# Nanobody replacements against a Siphonobacter DUF6924 protein

The target is a DUF6924 domain-containing protein from an unclassified Siphonobacter.

Target sequence: MATIPETEFPLILRTDFSNNDLVNMLYEEALKGNQEDEYTPYVEVLNDQSFEGFTPQDLLKLIPKDYAHNFMFILDSLTIQHPEHPFICLSLSEFTFGETLRFIPKELYILESNLFTANMLFEEFIDKTDIDGIFRATGWYS

Starting nanobody, numbered sequentially along the chain: QVQLQESGGGLVQAGGSLRLSCAASGNIFGFLWMGWYRQAPGKEREFVAAIKSSDSTNYADSVKGRFTISRDNAKNTVYLQMNSLKPEDTAVYYCASESITYWGQGTQVTVSS

Predicted structure:
Amino acid sequence: MATIPETEFPLILRTDFSNNDLVNMLYEEALKGNQEDEYTPYVEVLNDQSFEGFTPQDLLKLIPKDYAHNFMFILDSLTIQHPEHPFICLSLSEFTFGETLRFIPKELYILESNLFTANMLFEEFIDKTDIDGIFRATGWYS
Amino acid sequence: QVQLQESGGGLVQAGGSLRLSCAASGNIFGFLWMGWYRQAPGKEREFVAAIKSSDSTNYADSVKGRFTISRDNAKNTVYLQMNSLKPEDTAVYYCASESITYWGQGTQVTVSS
Repeated sequence: MATIPETEFPLILRTDFSNNDLVNMLYEEALKGNQEDEYTPYVEVLNDQSFEGFTPQDLLKLIPKDYAHNFMFILDSLTIQHPEHPFICLSLSEFTFGETLRFIPKELYILESNLFTANMLFEEFIDKTDIDGIFRATGWYS
Repeated sequence: QVQLQESGGGLVQAGGSLRLSCAASGNIFGFLWMGWYRQAPGKEREFVAAIKSSDSTNYADSVKGRFTISRDNAKNTVYLQMNSLKPEDTAVYYCASESITYWGQGTQVTVSS
């Protein structure tokens, strides 16, 4: 039976196990952070095949009571299939519990840092997604 | 479980109109972002239109001026009004929510010349 572990840092949880080489490359890209600001995101990768094919809804049913993190990241089948490989950010915060957004791997640190510190709310990121529903931090640094 | 059900597709002559509906159900509230994609046979699924909770709307260039997205929050439903339809609009139209995390089963739109 699959269980979501208590961890020191928010998870990147994998649900598609069809392409290990690509997934490892995507983890490297997502975990690079911002080299200019010397920021590396504080996340833990969970590669447990028992989560194969789980949706965010399935994962919400498994969140422990009093879970420490207000979000998690998910690598799913669309992450593998889409040309830009967007991860999911799943909100575990009270007011947006279960809401998701898609984001490209290199921008993971923006989500992690701002959601971890509560500097931004989850719905603010939805508001800043590109027209197609993917957050790319377009205009973020301008 | 979130379910998205599209309706309103069908066969229409070029220059005609159709209105698609996407009703959302389940215990998830994905109305921060709702959108439409479409897929013609043998082609990649492509973005059509989206609406955010702020009522900000966005359109692919190929449909701008002809299609209008709107929402009815009381009914948890998003609409796509498609005017001046062209044969190249023929596709299966998919509703998506929560920044393309959840998808409907699709509704066929066929535009005859």

All structures and effects are computed, not measured, and come from comparing predicted interfaces.

## CDR1 and CDR3

The first mutant carries I28P in CDR1, where the isoleucine has no lasting contact with the target. The replacement is predicted to be tolerated. Proline makes no lasting contact either, which probably explains the neutral result. The starting design remains the baseline.

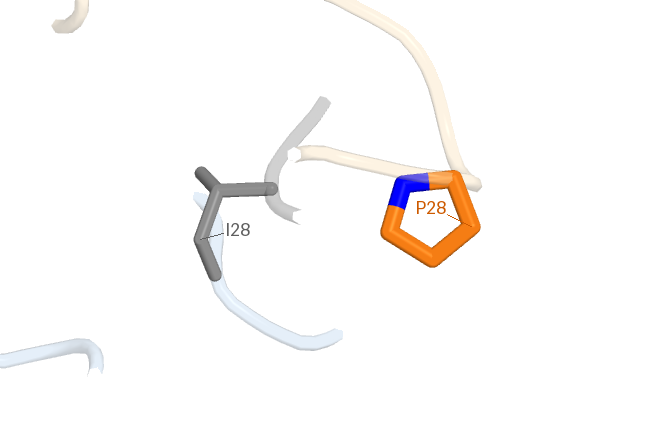
I28P, with the old binder overlaid on the new pose, the old side chain gray and the new one orange; target residues, blue in close-ups, are too distant to appear. Throughout, dashed lines are the polar contacts of just the one model drawn; some don't hold up in repeat predictions, and the text doesn't count them.

The next mutant combines I28V and F29T in CDR1 with E98Q and I100F in CDR3. Binder F29 grazes target E99. Binder E98 lies against that same like-charged residue and hydrogen-bonds to target T100, while I100 rests on target L78, R102 and I134. This mutant ranks worse and is dropped. The model cannot place it reliably, and no single replacement can be blamed.

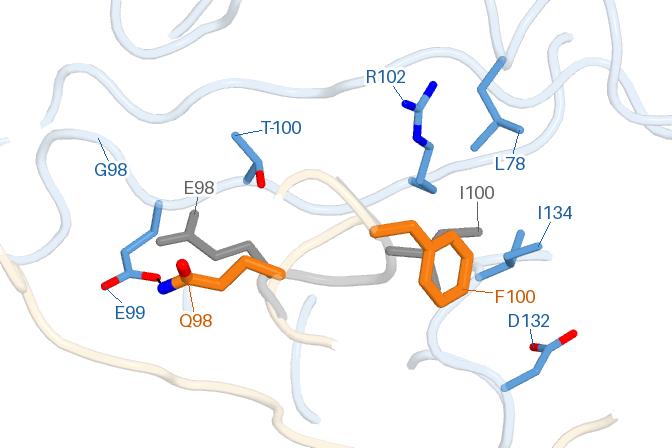
E98Q and I100F near target L78, E99, T100, R102 and I134.

I28V and F29L are then joined by S99N and T101D. Binder S99 contacts target L101, and binder T101 lies against target P56 and T100, hydrogen-bonding to the latter. Predicted affinity is much lower, so the baseline stands. Without a dependable pose the cause is unresolved, although a charge at the closely packed position 101 is one candidate.

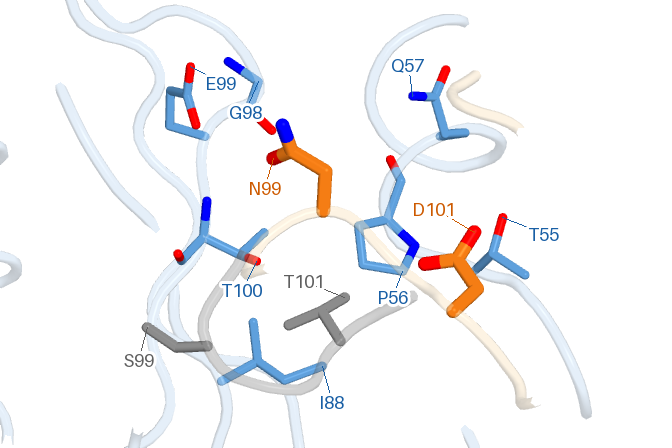
S99N and T101D overlaid on the earlier pose, near target P56, Q57, E99 and T100.

T101F alone exchanges the threonine beside target P56 and T100 for an aromatic ring. It is predicted to be severely damaging and is rejected. No reliable pose emerges. Phenylalanine lacks both the hydroxyl and the compact shape of threonine, and either loss could matter.

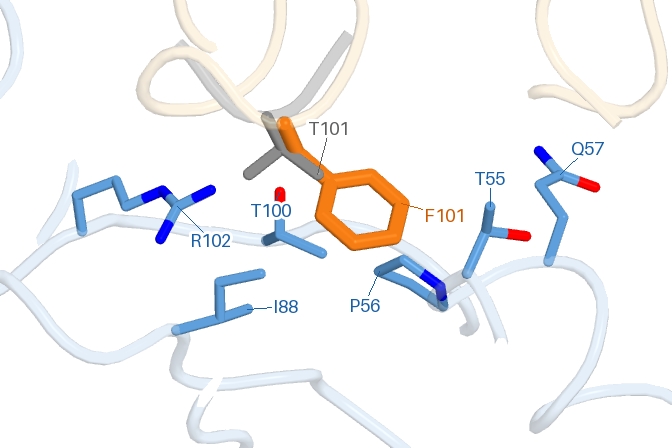
T101F overlaid on the earlier pose, near target P56, I88, T100 and R102.

F29L alone alters the CDR1 residue that grazes target E99. The modelled interface improves, and this mutant becomes the baseline. Leucine lightly touches target F97 as well as E99. Such faint contacts explain little, but the smaller side chain may let the loop settle more comfortably.

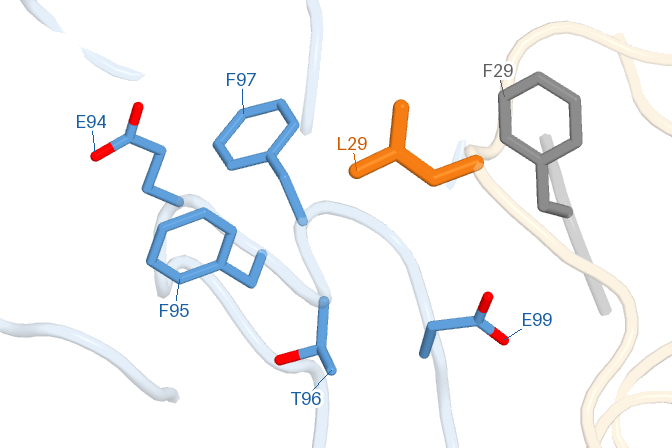
F29L near target F95, T96, F97 and E99.

## Across the three CDRs

One mutant carries L32G, N58S, Y59F and S99W. In CDR1, L32 lies on target E99 and I126. In CDR2, N58 rests on target I131, which Y59 brushes. Binder S99 now contacts target L101 and R102 and hydrogen-bonds to the backbone of target G133. By the model, this mutant is less likely to bind, and it is set aside.

The pose shifts, placing W99 against target Q57 and T100. Binder G32 keeps only faint contacts, S58 still meets target I131, and F59 loses touch. Binder W33 and K52 gain hydrogen bonds, but V2 leaves target Q57, and G30 and Y37 lose their bonds to target E99 and D132. The rearrangement apparently costs more than it returns.

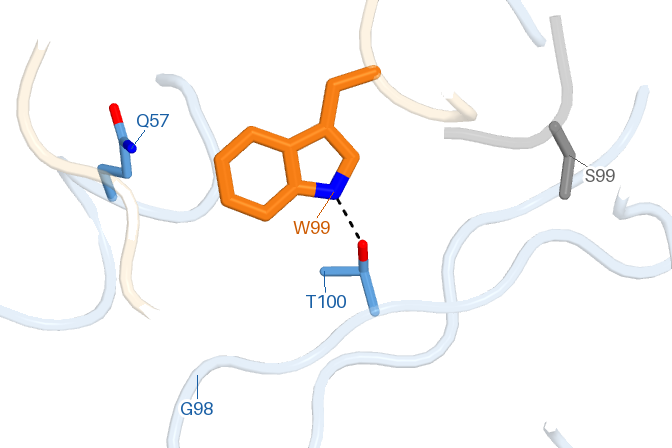
S99W, with the old binder overlaid on the new pose, near target Q57, G98 and T100.

S99F alone replaces the serine that contacts target L101, R102 and G133. The mutant ranks far worse and is not kept. Its pose is uncertain. With the surrounding residues as they are in this baseline, a ring may be unable to compensate for the serine's hydrogen bond.

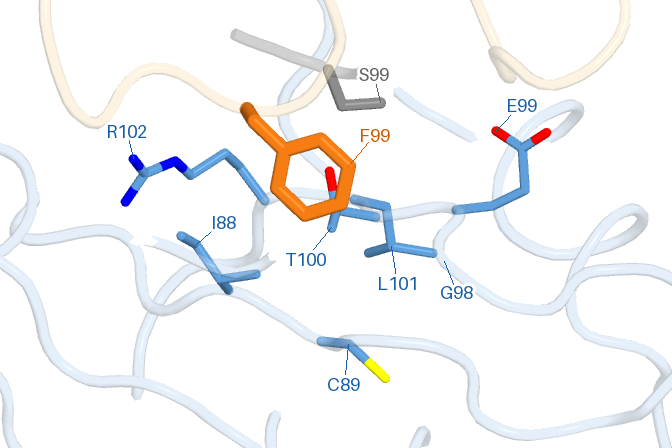
S99F overlaid on the earlier pose, near target E99, T100, L101 and R102.

K52R changes a CDR2 lysine that, in the starting model, hydrogen-bonds to the backbone of target D127. The modelled interface deteriorates sharply, leaving the baseline in place. No trustworthy pose is available to explain this. The charge is conserved, so the broader tip of arginine may fit poorly in this particular setting.

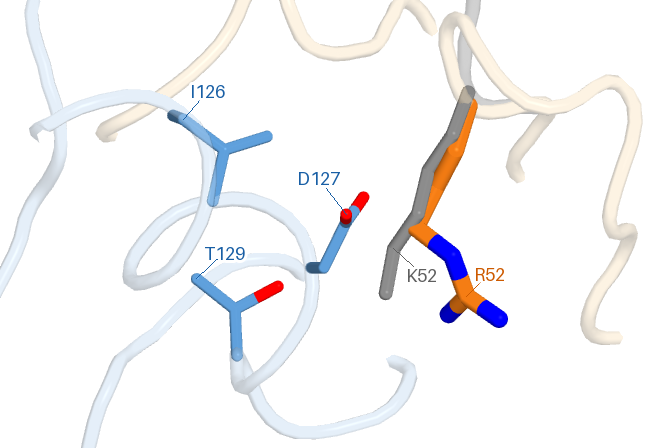
K52R overlaid on the earlier pose, near target I126, D127 and T129.

## CDR3 beside target E99 and T100

T101E puts an acid in place of the threonine that meets target P56 and T100. Predicted affinity falls steeply, and the mutant is discarded. The model again fails to settle on a pose. A long, charged side chain probably cannot reproduce threonine's close packing and hydrogen bond.

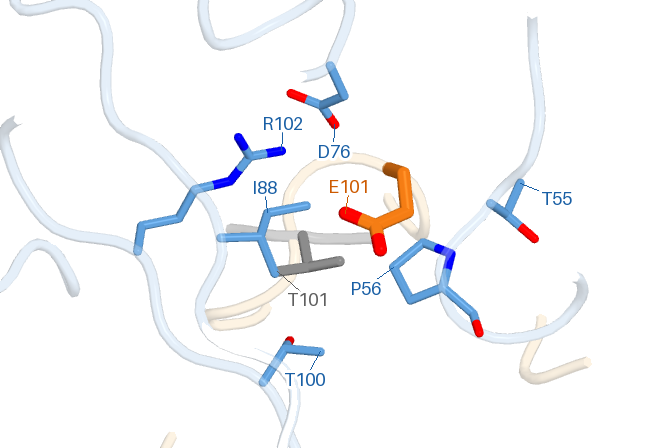
T101E overlaid on the earlier pose, near target P56, D76, I88 and T100.

E98N removes the binder's negative charge beside target E99, at a residue that also hydrogen-bonds to target T100. The ranking is essentially unchanged, so the baseline retains E98. Asparagine bonds to target E99 and keeps the main-chain link to T100, but the backbone of binder G30 loses its bond to E99. Gains and losses may cancel.

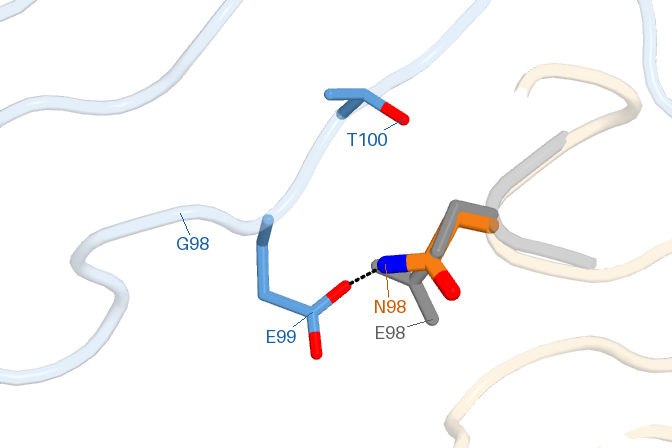
E98N near target G98, E99 and T100.

T101S keeps the hydroxyl but removes the methyl group of the threonine against target P56 and T100. This mutant is far less likely to bind, by the model, and is abandoned. It too lacks a reliable pose. Together with the other replacements here, it suggests that a hydroxyl is insufficient and that threonine's branched shape matters.

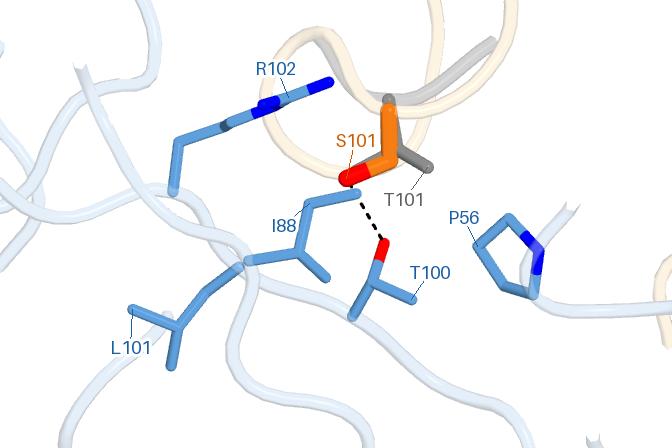
T101S near target P56, I88, T100 and R102.

E98G removes the entire side chain that faces target E99 and bonds to target T100. The mutant ranks far better and is the new baseline. Glycine preserves the main-chain bond to target T100. The backbone of binder F31 now bonds to target E99, and binder S99 to the backbone of target R102. Since neutral asparagine gave no advantage, extra room or backbone freedom probably matters beyond any relief of charge repulsion.

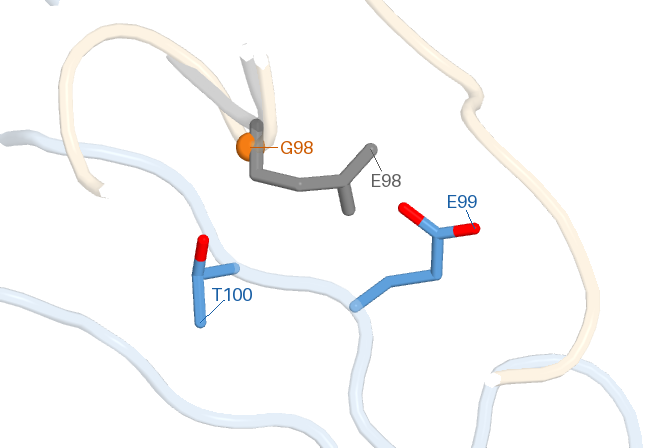
E98G beside target E99 and T100.

## The surface around target I126 to G133

The next mutant combines I28N, L32R, K52R and S99F. In this baseline, binder I28 brushes target Q57, G98 and E99, and L32 contacts target E99, E123 and I126. Binder K52 bonds to the backbone of target I126 and D127, and S99 contacts target L101, R102 and G133. The combination is predicted to be advantageous and is carried forward.

Binder N28 has no lasting contact, whereas R32 forms a salt bridge with target E99. Binder R52 bonds to the backbone of target I126 and T129, and F99 lies against target L101, I126, T129 and G133. Elsewhere, binder Q1 reaches target Q57 and W33 bonds to the backbone of target I131, while F31 loses its bond to target E99 and Y102 leaves target P56.

K52R and S99F were each strongly damaging alone in the earlier baseline, so their effects appear to depend on context. Binder G98 or the accompanying replacements may accommodate them, but none of the four can be credited individually.

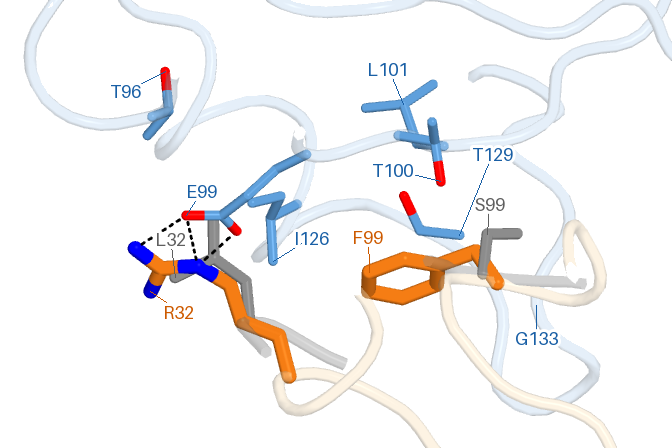
S99F and L32R near target E99, L101, I126, T129 and G133.

N58H changes the CDR2 asparagine resting on target I131. Predicted affinity is lower, and asparagine is retained. Histidine still contacts I131, but the distant binder L29 loses contact with target Q57. The local contacts do not explain the decline, though the ring may nudge the binder.

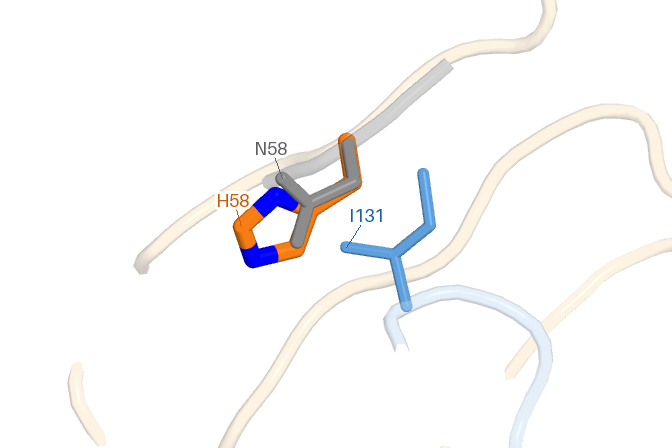
N58H beside target I131.

R52E reverses the charge of the residue bonded to the backbone of target I126 and T129. The modelled interface deteriorates greatly, and the baseline stays. Glutamate makes no lasting contact, probably because it cannot donate hydrogen bonds to backbone carbonyls and faces an acidic stretch. Binder Y102 regains target P56, but Q1 loses target Q57 and W33 loses its bond to target I131.

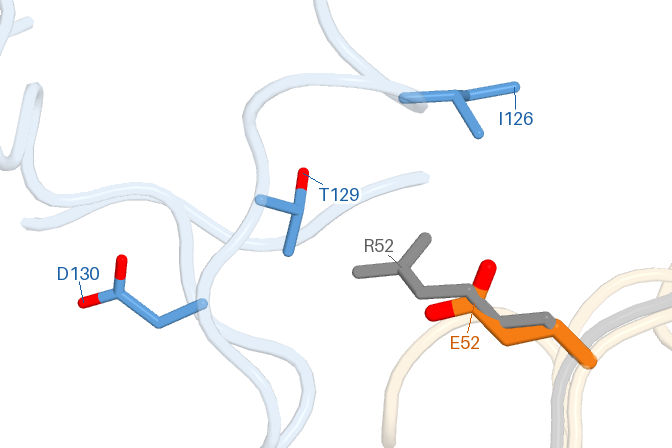
R52E near target I126, T129 and D130.

## The overall interface

The best design carries I28N, F29L, L32R, K52R, E98G and S99F. It ranks far better than the start, and its interface is predicted with confidence.

Final sequence: QVQLQESGGGLVQAGGSLRLSCAASGNNLGFRWMGWYRQAPGKEREFVAAIRSSDSTNYADSVKGRFTISRDNAKNTVYLQMNSLKPEDTAVYYCASGFITYWGQGTQVTVSS

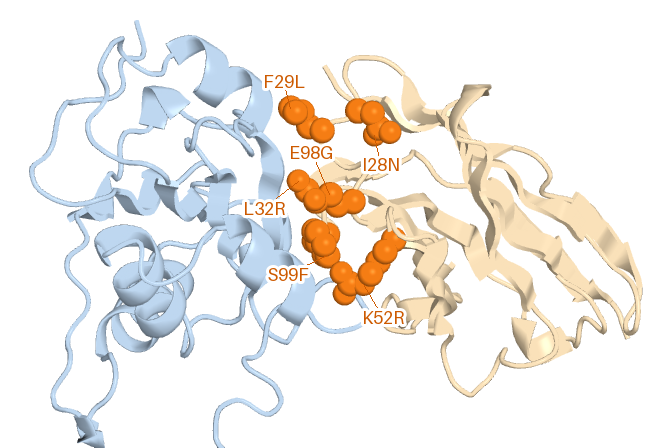
The final complex, with the target pale blue, the binder pale orange and side chains that differ from the start as orange spheres.

The predictions favor a CDR3 that hydrogen-bonds through its backbone to the target strand at T100 and R102. Glycine is preferred at binder position 98, and threonine at 101 against target P56 and T100. Between them, hydrophobic F99 covers target L101 and I126, and I100 covers target L78 and I134.

Around this core, the favored design has leucine at 29, a positive side chain at 32 beside target E99, and a positive hydrogen-bond donor at 52 facing the target backbone near I126. Binder W33, Y37, F47 and N58 hold target I131 to G133, while Q1, V2, N27 and Y102 gather around target Q57. Position 28 appears to contribute little directly.

The predictions argue against replacing binder T101, even with serine, and against glutamate at 52 or 98 and histidine at 58. They support F99 and R52 only together with G98, N28 and R32, so these residues should not be assumed to transfer singly to another design.